Biochemist: The target is a HEAT repeat domain-containing protein from Fusobacterium, possibly just one domain of it.

Target sequence: MKKAEIIKKFRTIGIAELEEEIRERGKYKVFSEFAEIMDKRSYFTVNVEGEICRKKVNPILLEFPYEENAKILAKMILDYGTPEERQRIHPIARLSNVEIPVLKQKLMTTLVHQNFEHAKRYAKELFLREEETFWKLLHSFVELGEKEAQKREVLRAFQVCMQAVKYDERLFHLYLSFLTRYRDNY

The starting minibinder, 68 residues long: SLRVDSKIVEEEPDRIVIRTFVNGRRFPNLIAELNPDGSWTVFNVDPSFTMRVKQAIARFVKDYADRR

Modelled complex:
Amino acid sequence: MKKAEIIKKFRTIGIAELEEEIRERGKYKVFSEFAEIMDKRSYFTVNVEGEICRKKVNPILLEFPYEENAKILAKMILDYGTPEERQRIHPIARLSNVEIPVLKQKLMTTLVHQNFEHAKRYAKELFLREEETFWKLLHSFVELGEKEAQKREVLRAFQVCMQAVKYDERLFHLYLSFLTRYRDNY
Amino acid sequence: SLRVDSKIVEEEPDRIVIRTFVNGRRFPNLIAELNPDGSWTVFNVDPSFTMRVKQAIARFVKDYADRR
């Protein structure tokens, strides 16, 4: 399905039709198709006092992995989709020649510095080669931040999602993008 | 020291396009849109921008909002 077609589909599909797609094709395959409109592209908001507002989580990131009712899932997609704020998802290149210790070091560094463009490559490679190490590293990363930050809940949901799908690059990109770009106090 | 140079290159009542250089390097234009609550959302932000770069851009947007 072309990317432009997914925005047109989002704006025209009814909840009953989307519910049927979820029942027939599976919730994560459908969710993956809408991934580009489920997190805002790279942006920030300046309030009237001139302050930069903290990035907000799209509730679908937290709720979708724990819901099984197809009608509720369809409603989540239609209610939480933001086609005006599309984040394009391009293929993530492999780094097969990079050693695991280097992947770990670079991934943590790029996560802390909010460098999503580099973080996504190190993250994908580490996930595919040593998944347990990847999750341990991400859990360590989210513990560096504020106790009240939503990153812990998003990471838990991300892990539930990836365990269900094995690896879906679009959903991987979606969750990792939020985790990397969410401003925290370090 | 950080130098962020910004200039408005397109202007509409609720939307501006901002040409941006960071330490002399040209980046893709930013788009700032006015929200109903008076805040501005800045789109097309380069992933490499640090918080200090974003704060400089925020001051530019705030200054524009105050003088228009």

Where does it sit?

Structural biologist: Along the target strand from Phe44 to Asn47 and its neighbouring loops. The binder's fourth strand pairs with it through backbone hydrogen bonds, while the binder's helix covers target Phe44, Val46 and Ile52. All structures and outcomes here are computed, and none has been checked by experiment. Each step mutates the best binder so far, the incumbent, and is compared with it.

Biochemist: What happens with tryptophan in place of Met51 and glutamine in place of Ala58?

Structural biologist: The variant underperforms badly in silico. In the starting helix, Met51 touches target Arg183, and Ala58 rests against target Val46 and Ile52. Larger side chains may crowd this face, but the variant cannot be placed reliably.

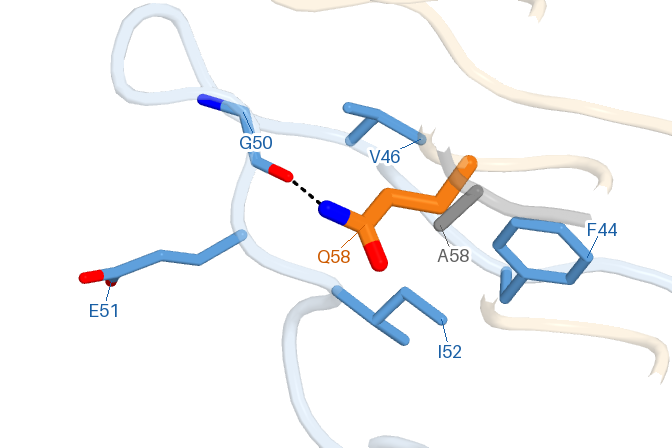
Glutamine in place of Ala58 near target Val46 and Ile52, with the old side chain gray, the new orange and target residues blue. These views use one predicted model apiece and draw its polar contacts as dashes; a bond that most other predictions lack is treated as absent in the text.

Biochemist: And serine in place of Asn35, with arginine in place of Lys62?

Structural biologist: That underperforms. Asn35 only grazes target Thr45, whereas Lys62 lies along target Val48, Glu49 and Gly50 and hydrogen-bonds to the Val48 backbone. Arginine keeps the charge, but its contacts here are uncertain.

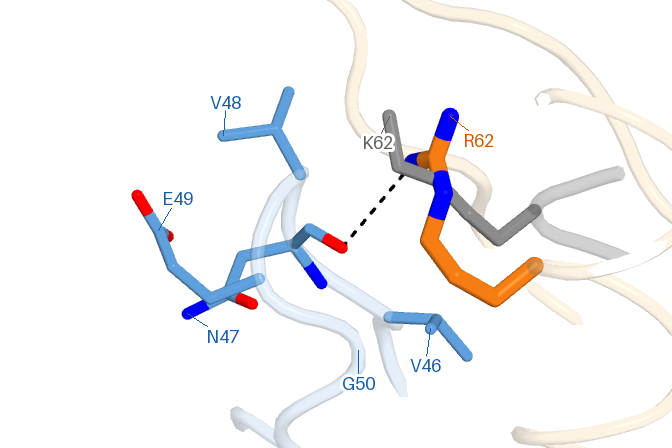
Arginine in place of Lys62, near target Val48, Glu49 and Gly50.

Biochemist: Methionine in place of Gln55 and leucine in place of Ala58?

Structural biologist: They underperform by a wide margin. Gln55 hardly reaches target Ile52, and the new arrangement is unresolved. Leucine chemically suits the hydrophobic target patch beneath binder Ala58, so size may be the difficulty.

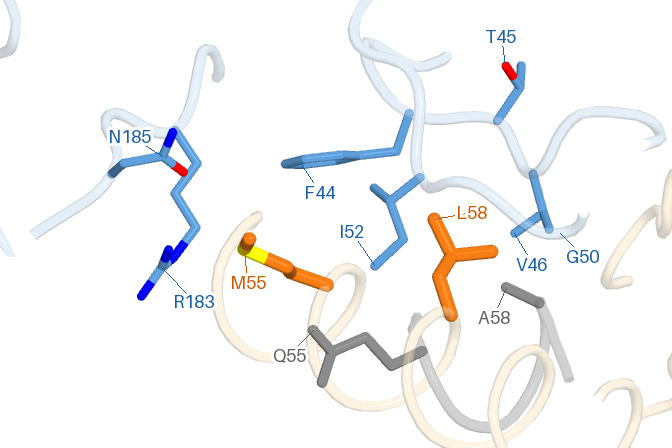
Leucine in place of Ala58 and methionine in place of Gln55, near target Val46 and Ile52.

Biochemist: How about histidine in place of Phe43, alanine in place of Val45, glutamate in place of Gln55 and serine in place of Ala58?

Structural biologist: This set underperforms. Binder Phe43 leans on target Tyr43, and binder Val45 on target Ser42, Tyr43 and Phe44. Losing hydrophobic surface could matter, though no dependable model of the variant emerges.

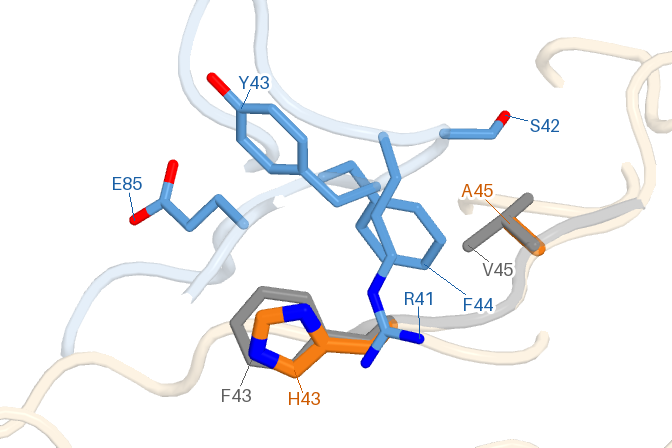
Binder Ala45 and His43 overlaid on the earlier pose, near target Ser42, Tyr43 and Phe44.

Biochemist: Threonine in place of Ser39 and isoleucine in place of Lys54?

Structural biologist: The pair underperforms in silico. Ser39 skims the target strand, and Lys54 lies against target Phe44. The new contacts are unclear, but simply adding hydrophobicity at binder position 54 may not suffice.

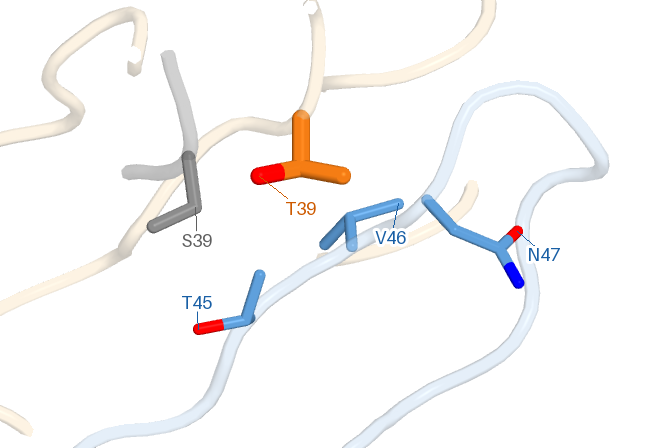
Threonine in place of Ser39, near target Thr45, Val46 and Asn47.

Biochemist: What about leucine in place of Gln55 and methionine in place of Ala58?

Structural biologist: This step underperforms heavily and yields no trustworthy placement. Even flexible methionine may be too large where alanine meets target Val46 and Ile52, although the accompanying mutation could contribute.

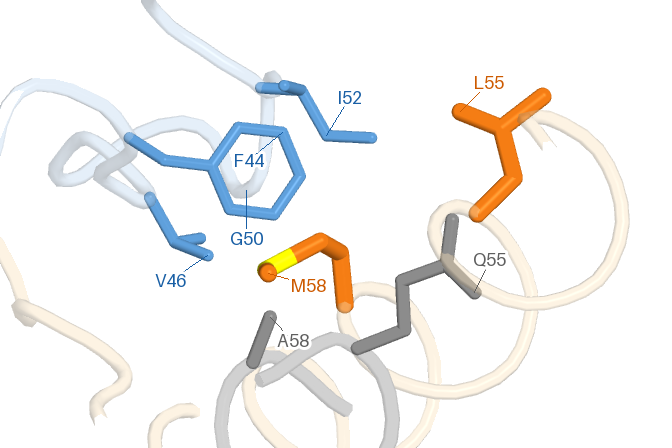
Methionine in place of Ala58 and leucine in place of Gln55, near target Val46 and Ile52.

Biochemist: Tyrosine in place of Ser39 and phenylalanine in place of Thr41?

Structural biologist: They underperform, so the starting design remains the incumbent. Binder Thr41 touches target Tyr43 and hydrogen-bonds to target Thr45. A phenylalanine side chain cannot make that bond, and where either ring settles is uncertain.

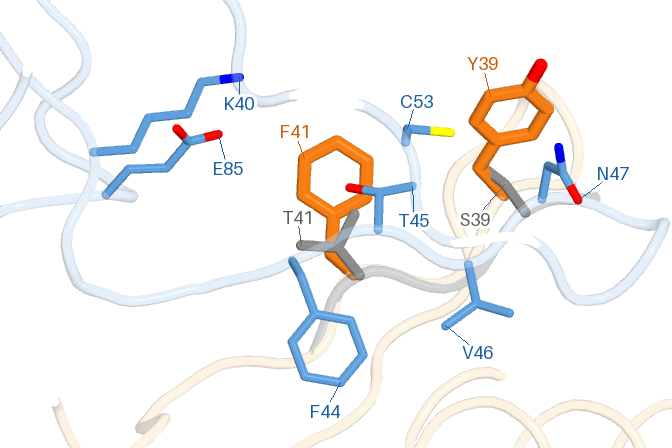
Binder Phe41 and Tyr39 overlaid on the earlier pose, near target Thr45, Asn47 and Glu85.

Biochemist: And glutamate in place of Asp5, valine in place of Thr20, phenylalanine in place of Lys54 and isoleucine in place of Val61?

Structural biologist: This outperforms in silico, and all four mutations enter the incumbent. Where Lys54 meets only target Phe44, Phe54 also reaches target Ile52, Arg183 and Tyr186. Ile61 gains contact with target Val46, while binder positions 5 and 20 have no stable partner. The binder shifts too: its Thr41 trades target Tyr43 and Thr45 for Lys55, its Phe43 moves from target Tyr43 to Ser42, and its Val42 gains a backbone hydrogen bond to that serine. An aromatic ring plausibly suits this largely hydrophobic patch, but no mutation is isolated.

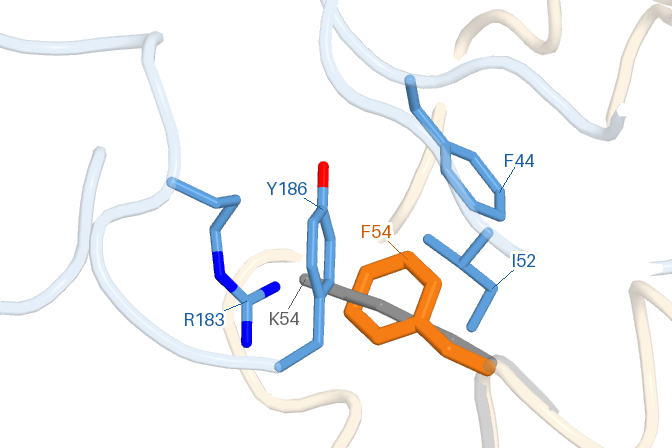
Phenylalanine in place of Lys54, with the old binder overlaid on the new pose, near target Phe44, Ile52, Arg183 and Tyr186.

Biochemist: Leucine in place of Ser6 and valine in place of Leu30?

Structural biologist: They outperform by a wide margin, and both are carried forward. Neither position steadily touches the target before or after, so contacts do not explain it. Both lie in strands, and might stabilize the binder's own sheet.

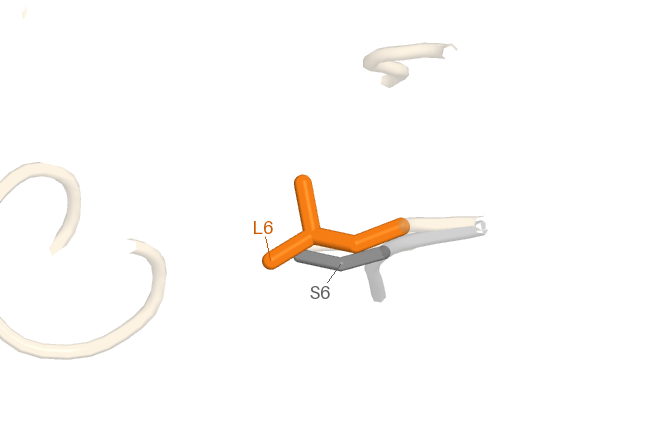
Leucine in place of Ser6, with no target residue close enough to draw.

Biochemist: Aspartate in place of Glu33 and leucine in place of Phe54?

Structural biologist: That underperforms the new incumbent. Aspartate keeps the salt bridge to target Arg41, and leucine keeps the ring's current partners, target Phe44, Arg183 and Tyr186. Binder Lys62 loses target Val48. Leucine may fill the space less fully, though either mutation could be responsible.

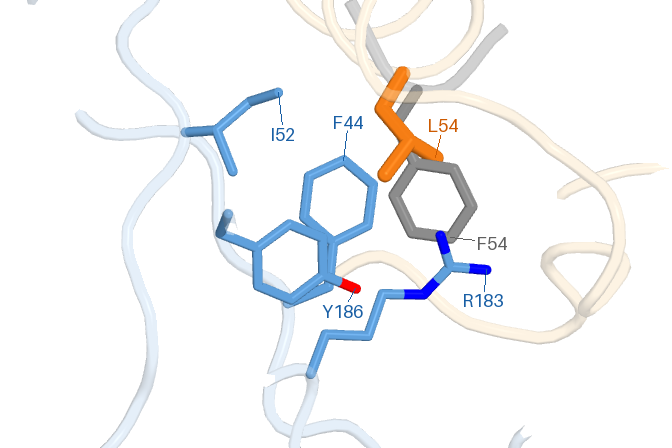
Leucine in place of Phe54, near target Phe44, Arg183 and Tyr186.

Biochemist: What of aspartate in place of Asn29 and lysine in place of Phe54?

Structural biologist: The variant underperforms severely, with no reliable position on the target. Asn29 has no lasting target contact, so suspicion falls on removing the ring from target Phe44, Arg183 and Tyr186.

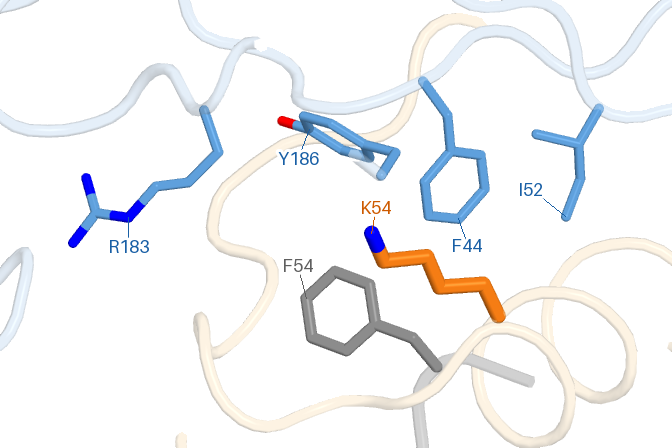
Lysine in place of Phe54, near target Phe44, Arg183 and Tyr186.

Biochemist: Serine in place of Glu33, glutamate in place of Asp37, valine in place of Phe43 and arginine in place of Lys62?

Structural biologist: Together they underperform. Ser33 loses the salt bridge to target Arg41, a plausible cost. Glu37 still just brushes target Val48, and Val43 retains target Arg41 and Ser42. Arg62 exchanges packing against target Val48 for a hydrogen bond to its backbone.

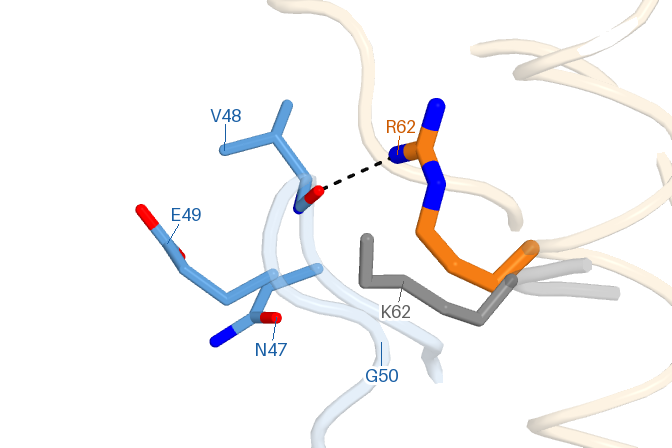
Arginine in place of Lys62, beside target Asn47 through Gly50.

Biochemist: Leucine in place of Phe54 with tryptophan in place of Ala58?

Structural biologist: In silico, this underperforms greatly. The new contacts cannot be assigned, but it removes the ring beside target Phe44 and puts the largest side chain where alanine meets target Val46 and Ile52, probably crowding them.

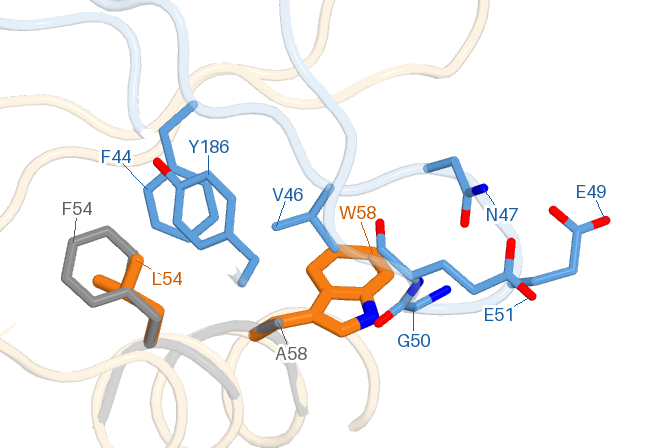
Binder Leu54 and Trp58 overlaid on the earlier pose, near target Phe44, Val46 and Tyr186.

Biochemist: Methionine in place of Thr41, tyrosine in place of Phe43, histidine in place of Met51 and leucine in place of Ala58?

Structural biologist: The combination underperforms sharply. In the incumbent, Thr41 meets target Lys55, Phe43 meets target Arg41 and Ser42, and Met51 meets target Tyr186. Bulk at binder position 58 is again suspect, but without a credible complex the cause stays open.

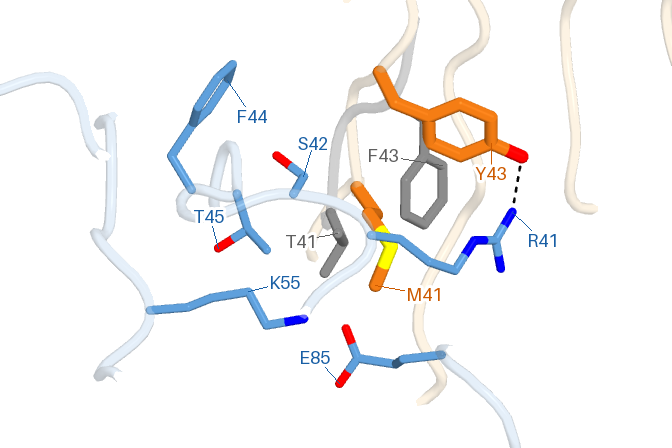
Methionine in place of Thr41 and tyrosine in place of Phe43, near target Arg41, Ser42 and Lys55.

Biochemist: Alanine in place of Asp14, lysine in place of Phe54, arginine in place of Gln55 and valine in place of Ile61?

Structural biologist: These underperform by a long way. Lys54 keeps target Phe44 but loses Arg183 and Tyr186, and Val61 gives up a faint contact with target Val46. Arg55 stays marginal, Ala14 has no steady partner, and Lys62 swaps packing on target Val48 for a backbone hydrogen bond. The missing ring seems the likeliest cause.

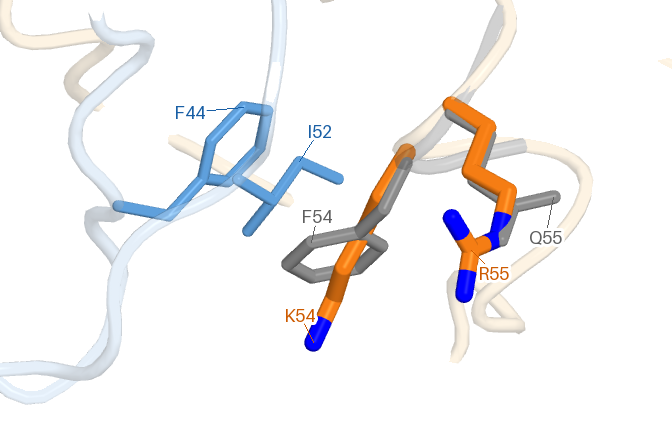
Binder Lys54 and Arg55, with the old binder overlaid on the new pose, near target Phe44 and Ile52.

Biochemist: Tyrosine in place of Thr41 and leucine in place of Met51?

Structural biologist: This step underperforms strongly. Thr41 touches only target Lys55, whereas tyrosine adds target Arg41, Ser42, Thr45 and Glu85, hydrogen-bonding to Lys55 and Glu85. Leu51 retains target Tyr186, Phe54 gains target Ile52, and Lys62 loses target Val48. These contacts do not explain so large a drop.

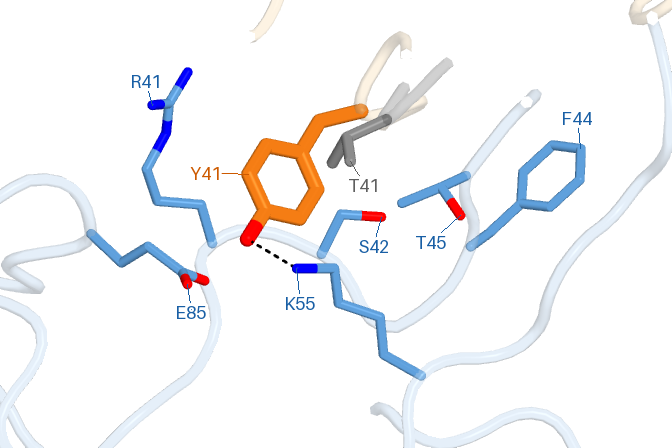
Tyrosine in place of Thr41, near target Arg41, Lys55 and Glu85.

Biochemist: Which design is best overall?

Structural biologist: The one carrying Glu5, Leu6, Val20, Val30, Phe54 and Ile61. It far outperforms the start in silico, with a confidently predicted interface.

Its sequence: SLRVELKIVEEEPDRIVIRVFVNGRRFPNVIAELNPDGSWTVFNVDPSFTMRVFQAIARFIKDYADRR

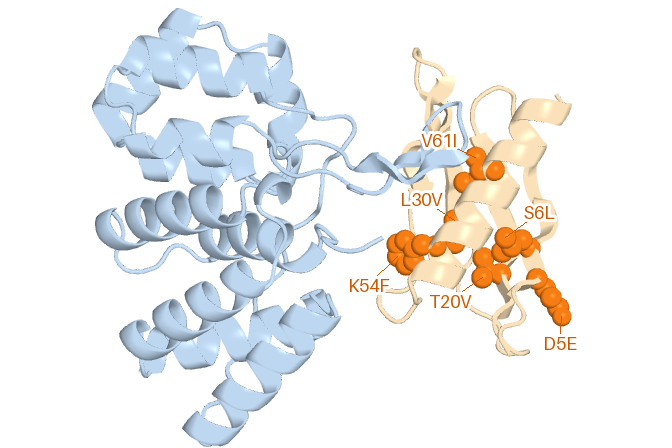
The final complex, with the target pale blue, the binder pale orange and mutated side chains as orange spheres.

Biochemist: So what does this target want from a binder?

Structural biologist: The predictions favor strand pairing, with binder Trp40 and Val42 bonded to the backbone of target Val46 and Phe44. Nearby, they favor compact Thr41 against target Lys55, hydrophobic Phe43 against target Arg41 and Ser42, and acidic Glu33 opposite that arginine. The backbone of binder Pro47 and Phe49 holds target Arg183.

On the helix, they favor aromatic Phe54 against target Phe44, Arg183 and Tyr186, Met51 beside that tyrosine, tiny Ala58 over target Val46 and Ile52, and Lys62 along target Val48 to Gly50. Binder Leu6 and Val30 are favored as a pair despite lying outside the interface.

They disfavor enlarging binder Ala58, removing the Phe54 ring or adding bulk at Thr41, with the caution that each of those changes comes alongside other mutations.